Fitting a nanobody to a helical surface of YbaQ

A protein surface that mixes greasy side chains with polar groups poses a double problem. A binder has to cover the nonpolar parts closely, yet every polar group it buries gives up water and needs a new hydrogen-bonding partner. The putative HTH-type transcriptional regulator YbaQ offers such a surface, built from helices and their connecting loops, and the binder here is a nanobody. Every structure described is a prediction, and every statement about binding is inferred from those models, with nothing measured.

The target sequence is: MLMHNPPHPGEVLRELCLEPLGLTVTAAAEALGVSRKTLSAVLNGKAGISPEMAIRLSIAFDTSAESWMNQQSQYELWHAEQHRNELNVKKLVAA

The starting nanobody is: QVQLVESGGGLVQAGGSLRLSCAASGSVSSIILMGWYRQAPGKQRELVATIHSTGETNYADSVKGRFTISRDNAKNTVYLQMNSLKPEDTAVYYCRHPVEELNLLVAYWGQGTQVTVSS

Computed backbone of the complex, before any changes:
Amino acid sequence: MLMHNPPHPGEVLRELCLEPLGLTVTAAAEALGVSRKTLSAVLNGKAGISPEMAIRLSIAFDTSAESWMNQQSQYELWHAEQHRNELNVKKLVAA
Amino acid sequence: QVQLVESGGGLVQAGGSLRLSCAASGSVSSIILMGWYRQAPGKQRELVATIHSTGETNYADSVKGRFTISRDNAKNTVYLQMNSLKPEDTAVYYCRHPVEELNLLVAYWGQGTQVTVSS
């Protein structure tokens, strides 16, 4: 089922992972093995979560990588759905 | 759905103690991190304390040395022992636990329990 107005995965990461553990962006980036610029882009909603980043997050925070990919997909689908009527798609119905 | 119920709030004089608890119930696959937040009137909600499934804790600077978080995994319950309470600790206290539900990382807020510390 499509979530209504889901947060960007970066917001989830900030609020549910970094802040509760008291982690700075610098410390989290070092633990994830990525640059601070890369992590900051995700946290600020400038970049999505790649499959590699999802795996890094799953190792660091003991979550599933699938949860991060699903969060990304829910965010993108919801925003695309807001423009559903602009897609000009014809229904392909066999009957 | 996960339901969170806070209890243990009340009115206490400065220097006193309270123990909050938060029980999680419902359909939940795992609870890796359990946390307490608070919101004073006219202020934004702030983190108070968290405890990870490994036992690692994190505290806001304003409560370090006075508050102790603990958890009972068998009961899916988190506790907050609040000692040496100050009037500035007055707030509604909420629990919030990130959980994986239907392959998503989500978090629910409890209903909140009022803590009032009089001078």

Residues are numbered sequentially along each chain, without an antibody numbering scheme. Each variant makes one substitution in the baseline, the best design so far, and is compared with it.

In the starting model, the binder's L33, L47, T50 and N58 gather around the target's P20. The binder's CDR3 loop reaches the target's V12, E15 and L16, along with a stretch running from T63 to Q74.

The first variant, L33I in CDR1, leaves predicted binding about the same. Isoleucine rests against the target's P20 and L21 just as leucine does, which is reasonable for two nonpolar isomers. Elsewhere, the salt bridge between the binder's R96 and the target's E15 disappears. The starting design remains the baseline.

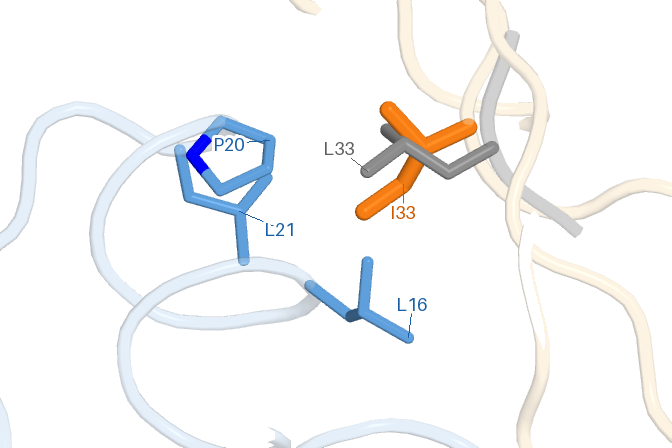
L33I is shown near L16, P20 and L21, with the old side chain in gray, the new one in orange and the target's residues in blue. Each close-up shows one of several predicted models, with close polar atoms joined by dashes; the text counts only contacts that most of the models share.

L104A, in CDR3, comes out behind in the prediction. The binder's leucine lies across the target's M3, N70, Q71 and Q74, whereas the alanine variant cannot be placed on the target with confidence. A lone methyl group probably covers too little of this patch, and leucine stays.

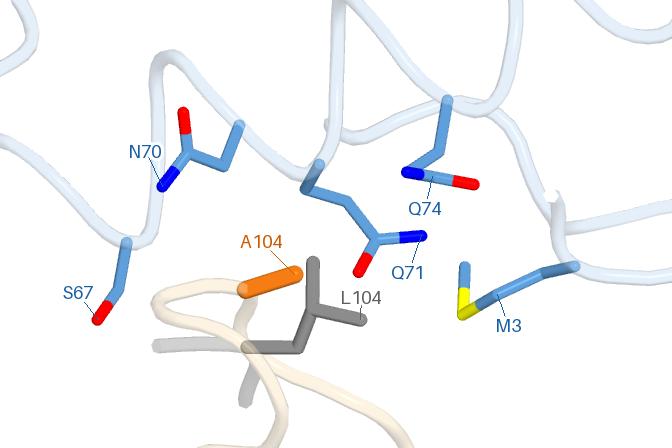
L104A is shown with the target's M3, S67, N70, Q71 and Q74.

L104S, at the same position, gives a predicted loss. Serine's hydroxyl could in principle pair with the target's N70 or Q71, but the model finds no dependable binding arrangement. Like alanine, serine gives up most of leucine's reach, which may matter more than the added polarity. The baseline is unchanged.

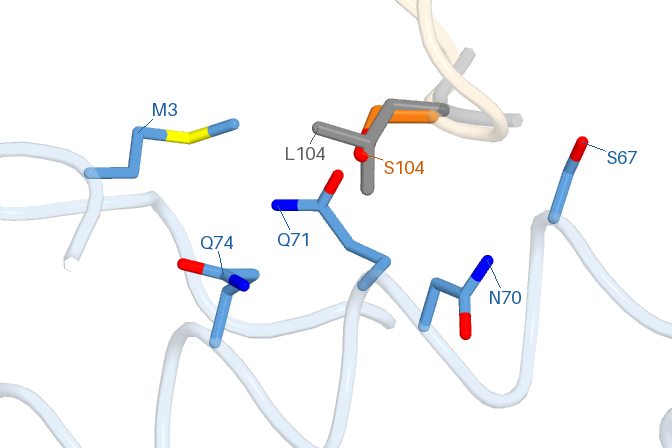
L104S appears beside the target's M3, S67, N70, Q71 and Q74.

With V106G, further along CDR3, the prediction shows a large loss. The binder's valine only grazes the target's L16, so its contacts do not explain the size of the effect, and the variant's placement is too uncertain to read. One possibility is that valine holds the loop in shape while glycine lets the backbone wander. Valine is retained.

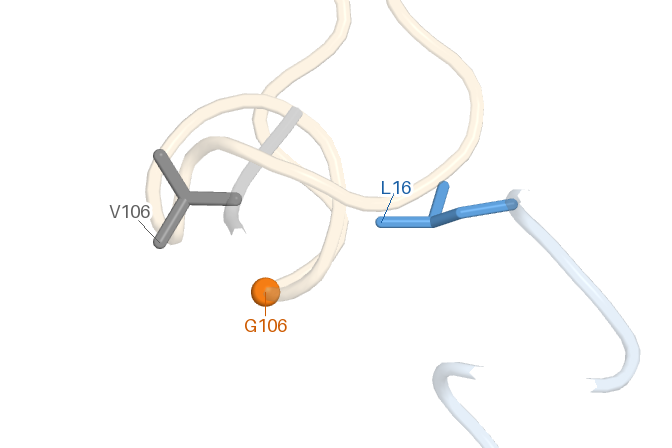
V106G is shown near the target's L16, with the variant laid onto the earlier design's pose.

L105K, also in CDR3, falls far behind in the prediction. The binder's leucine nestles among the target's V12, L16, T63 and W68, a largely nonpolar group. Lysine would bring a charge into that setting with no obvious partner to replace the water it sheds. This is a likely cause, although the variant yields no reliable complex to inspect. The baseline keeps L105.

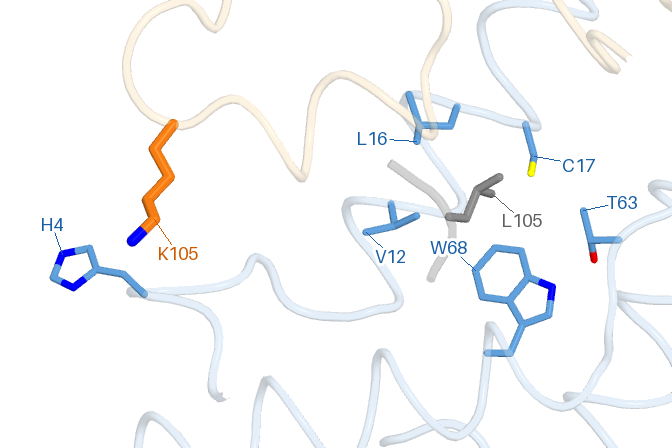
L105K is shown among the target's H4, V12, L16, C17, T63 and W68, with the variant laid onto the earlier design's pose.

E100D, in CDR3, registers a predicted loss. The binder's glutamate leans on the target's T63 and makes hydrogen bonds to the backbone of S64 and the side chains of S64 and S67. Aspartate keeps the charge but is one methylene shorter, and no convincing pose emerges for it. Because hydrogen bonds depend sharply on distance, the shorter arm may simply fail to reach. Glutamate stays.

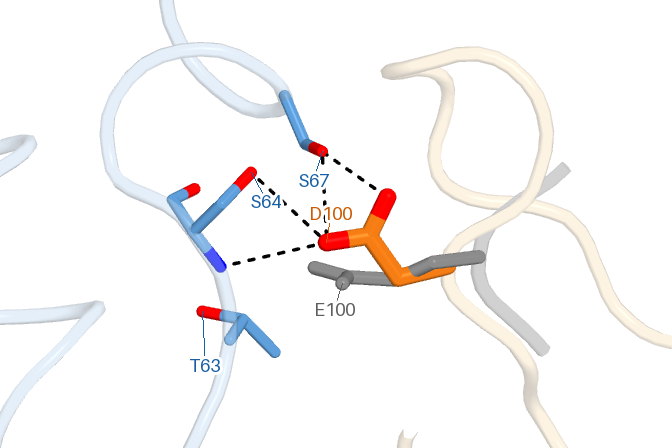
E100D is drawn with the target's T63, S64 and S67.

L104W, back at the CDR3 position facing the target's M3, N70, Q71 and Q74, comes out behind in the prediction. Tryptophan has ample surface to replace leucine's, yet the model cannot settle on how this variant binds. Its rigid double ring may be awkward to fit here, so added bulk alone is no remedy. The starting design is still the baseline.

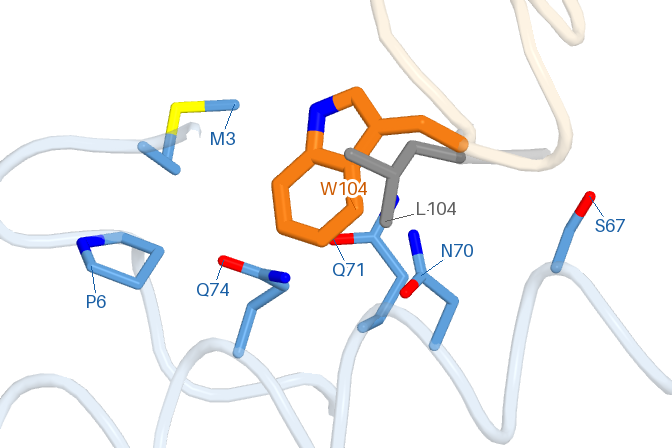
L104W is shown with the target's M3, P6, S67, N70, Q71 and Q74.

E56Y, in CDR2, gives a predicted gain. The binder's glutamate has no lasting contact with the target, while tyrosine lies against the target's L21 and makes a hydrogen bond to its backbone. An aromatic ring plausibly suits a leucine neighbor better than a carboxylate does.

Other parts of CDR2 also engage. The binder's H52 now touches the target's L21 and bonds to the backbone of F61, and the binder's S53 bonds to the target's D62. The salt bridge from R96 to the target's E15 is lost, so a design can advance without it. E56Y enters the baseline.

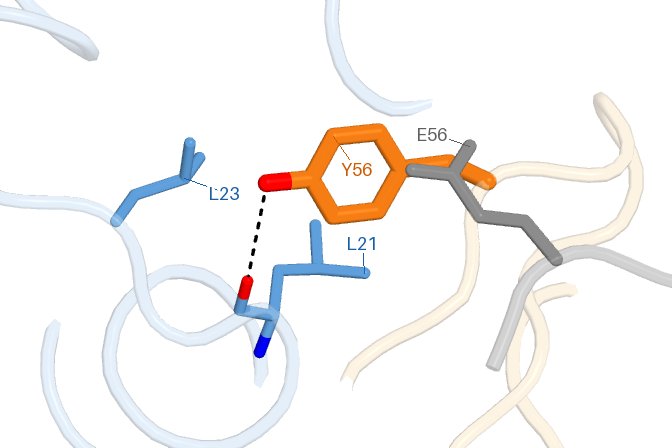
E56Y is drawn beside the target's L21 and L23.

P98T, in CDR3, comes out far ahead in the prediction. Proline touches the target's L16 but has no hydrogen-bond donor. Threonine keeps that contact and adds a hydrogen bond to the backbone of L16, apparently serving both the nonpolar and the polar needs of this spot.

Removing the proline ring may also let the loop settle differently. The binder's E100 now rests against the target's S67, and the backbone of the binder's L104 bonds to that serine. In exchange, the binder's I32 loses touch with the target's D62, L105 with L16, and Y56 gives up its bond to the backbone of L21. The baseline now carries E56Y and P98T.

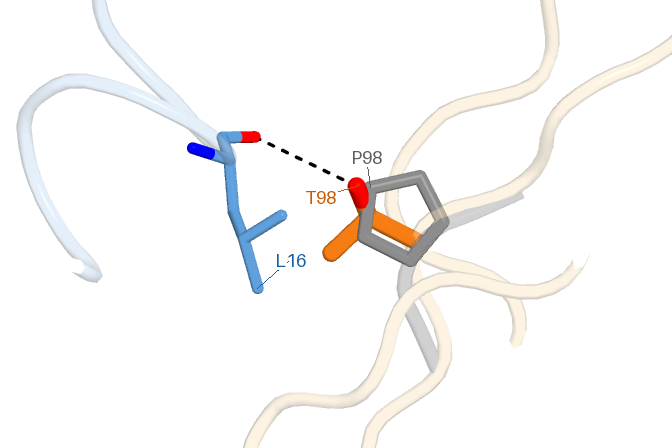
P98T is shown next to the target's L16.

V99I, at the next CDR3 position, makes no clear difference in the prediction. Neither valine nor isoleucine holds a steady contact with the target, so the extra carbon seems to have nothing to cover. The substitution is not carried forward.

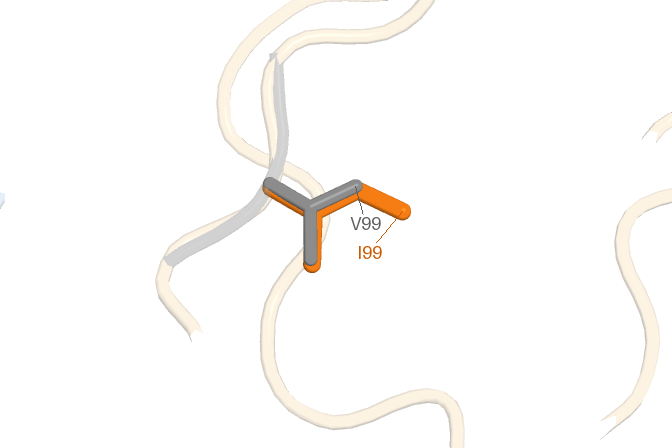
V99I is shown with no target residue close enough to be drawn.

L33I, in CDR1 of the current baseline, brings a predicted gain. Both side chains again meet the target's P20 and L21, so the contacts do not explain the improvement. Isoleucine branches closer to the backbone and may fit a little better now that CDR2 and CDR3 have changed. Since the same substitution is neutral in the starting design, its value appears to depend on the surrounding sequence. L33I joins E56Y and P98T in the baseline.

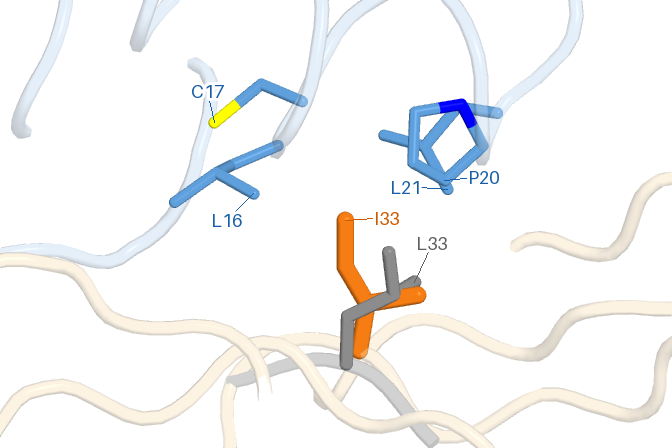
L33I is drawn with the target's L16, C17, P20 and L21.

N103F, in CDR3, finishes about level with the baseline in the prediction. The binder's residue bonds to the target's N70 through its backbone, which either amino acid can supply. The phenyl ring adds contact with the target's E66, but a nonpolar ring probably gains little beside a charged side chain. Asparagine stays.

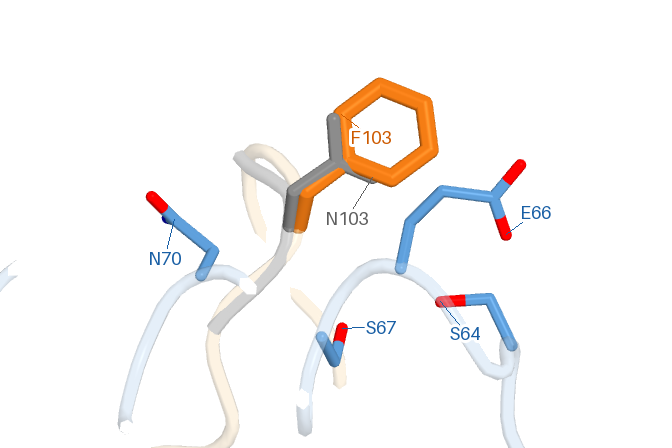
N103F appears with the target's S64, E66, S67 and N70.

For T50Y, in CDR2, the result is a predicted loss. The binder's threonine both touches the target's P20 and makes a hydrogen bond to its backbone. Tyrosine keeps the touch but loses the bond, presumably because its hydroxyl sits much farther from the main chain. A bond that the baseline makes from the binder's R96 to the backbone of the target's E15 also goes. T50 is retained.

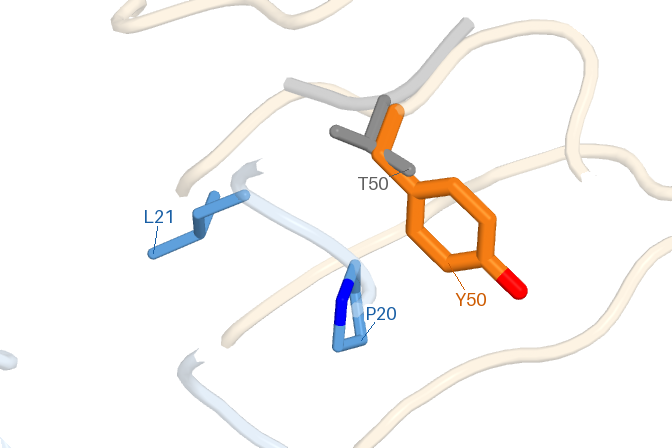
T50Y is shown beside the target's P20 and L21.

T98K, in CDR3, trails far behind in the prediction. Lysine touches the target's L16 and reaches on to P20, but threonine's hydrogen bond to the L16 backbone is gone. The binder's R96 loses its bond to the target's E15, and L104 loses both its bond to S67 and its contact with Q71, although L105 now meets S67. A long, charged side chain seems a poor replacement for a short, well-placed donor, and threonine stays.

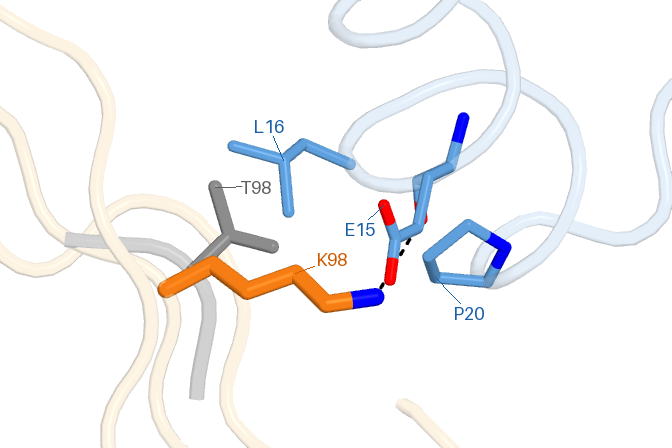
T98K is drawn with the target's E15, L16 and P20.

T98P, which restores the starting residue, produces a large predicted loss. Proline still touches the target's L16 but cannot bond to its backbone. Some earlier contacts return: the binder's L105 and A107 meet L16, and Y56 bonds to the backbone of the target's L21. Meanwhile the binder's R96 loses its bond to the target's E15, E100 stops resting against S67, and L104 loses its bond to S67.

Proline and lysine differ greatly, yet both forfeit the same backbone bond to L16. This suggests that the bond, and the loop arrangement that accompanies it, underlie threonine's advantage. The baseline keeps T98.

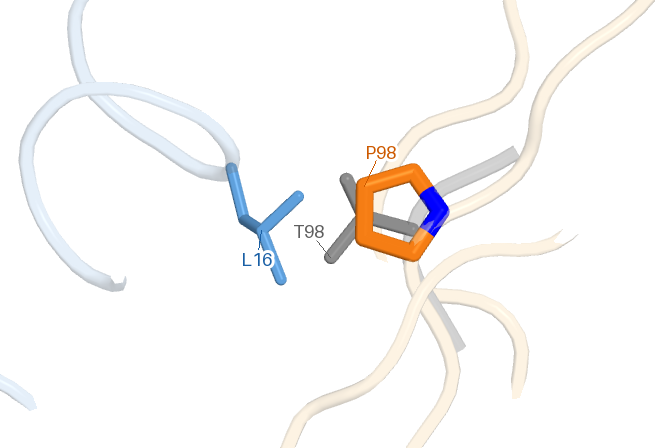
T98P is shown next to the target's L16.

L104F, in CDR3, yields neither a clear predicted gain nor a loss. In this baseline, leucine covers the target's M3, N70 and Q71 and bonds to S67 through its backbone. Phenylalanine does all of this and also reaches Q74. The backbone of the binder's N103 picks up a bond to S67, while E100 stops resting against that serine. These changes appear to balance, and leucine stays.

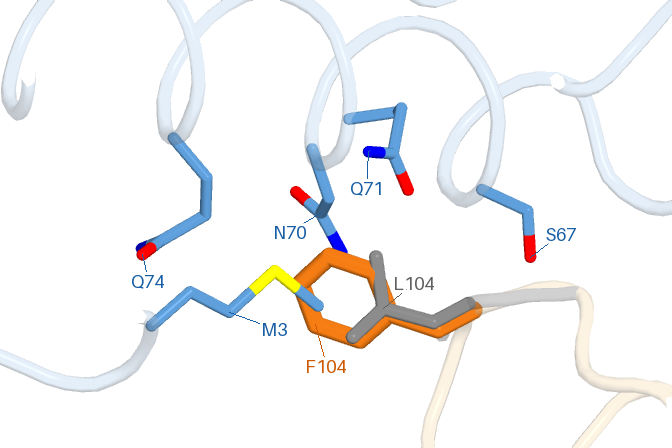
L104F is drawn with the target's M3, S67, N70, Q71 and Q74.

L104R leaves the prediction essentially where it is. Arginine keeps the contacts with the target's M3 and Q71 and the backbone bond to S67. It no longer lies against N70, which the binder's N103 now does, and the backbone of L105 gains a bond to the target's Q71. The site may be open enough for arginine's carbon chain to stand in for leucine while its charge stays in water. The substitution is not adopted.

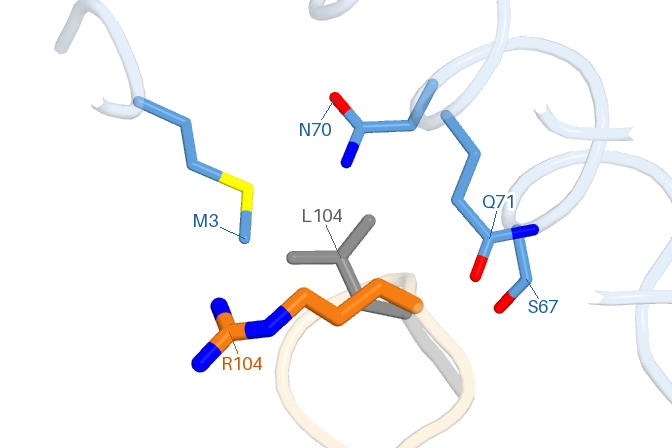
L104R appears with the target's M3, S67, N70 and Q71.

L104M also ties with the baseline in the prediction. Methionine, similar to leucine in size and character, reproduces its contacts with the target's M3, N70 and Q71 and its backbone bond to S67. Leucine is kept. The three tolerated replacements at this position are tested in a later baseline than alanine, serine and tryptophan, so some of the tolerance could come from that background.

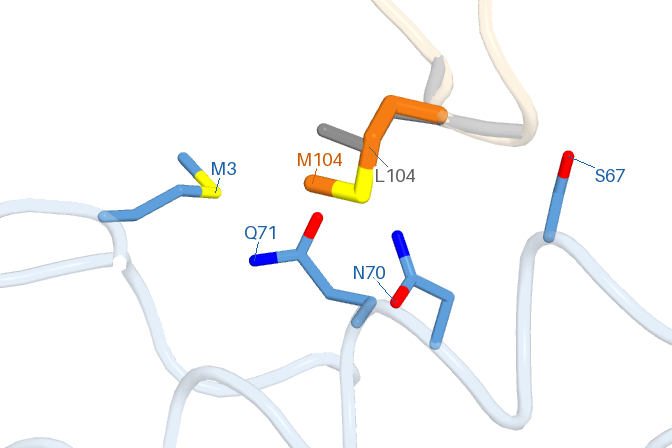
L104M is shown with the target's M3, S67, N70 and Q71.

The best design overall carries L33I, E56Y and P98T. It comes out far ahead of the starting nanobody in the prediction, and its interface is modelled with confidence.

The final sequence is: QVQLVESGGGLVQAGGSLRLSCAASGSVSSIIIMGWYRQAPGKQRELVATIHSTGYTNYADSVKGRFTISRDNAKNTVYLQMNSLKPEDTAVYYCRHTVEELNLLVAYWGQGTQVTVSS

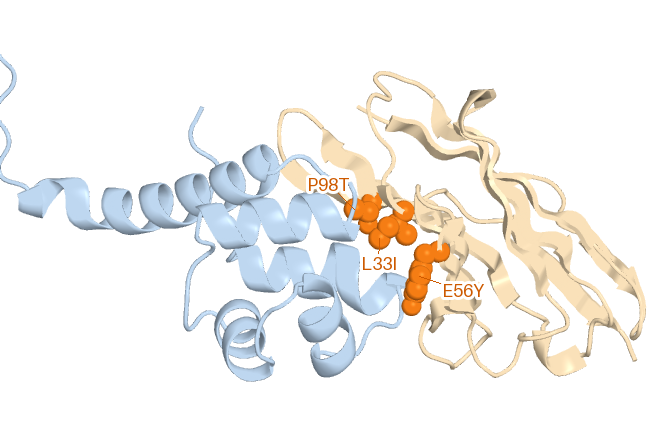
The whole final complex is shown with the target in pale blue, the binder in pale orange and the side chains that differ from the start as orange spheres.

On this target, the predictions favor a binder that covers nonpolar side chains while bonding to the backbone beside them. Around the target's P20 and L21, that means isoleucine at binder position 33, tyrosine at 56 and a short hydroxyl-bearing threonine at 50, supported by L47 and N58. The binder's H52 and S53 extend the interface to the target's F61 and D62.

In CDR3, the predictions favor threonine at 98 for the side chain and backbone of the target's L16, glutamate at 100 for S64 and S67, and leucine at 105 for V12, T63 and W68. Valine is worth keeping at 106 despite its slight contact. Position 104 appears to need a fairly long side chain, with leucine, methionine, phenylalanine and arginine about equal, while the substitutions tried at 99 and 103 change little. The models argue against proline or lysine at 98, aspartate at 100, lysine at 105, glycine at 106, tyrosine at 50, and either a very small residue or tryptophan at 104.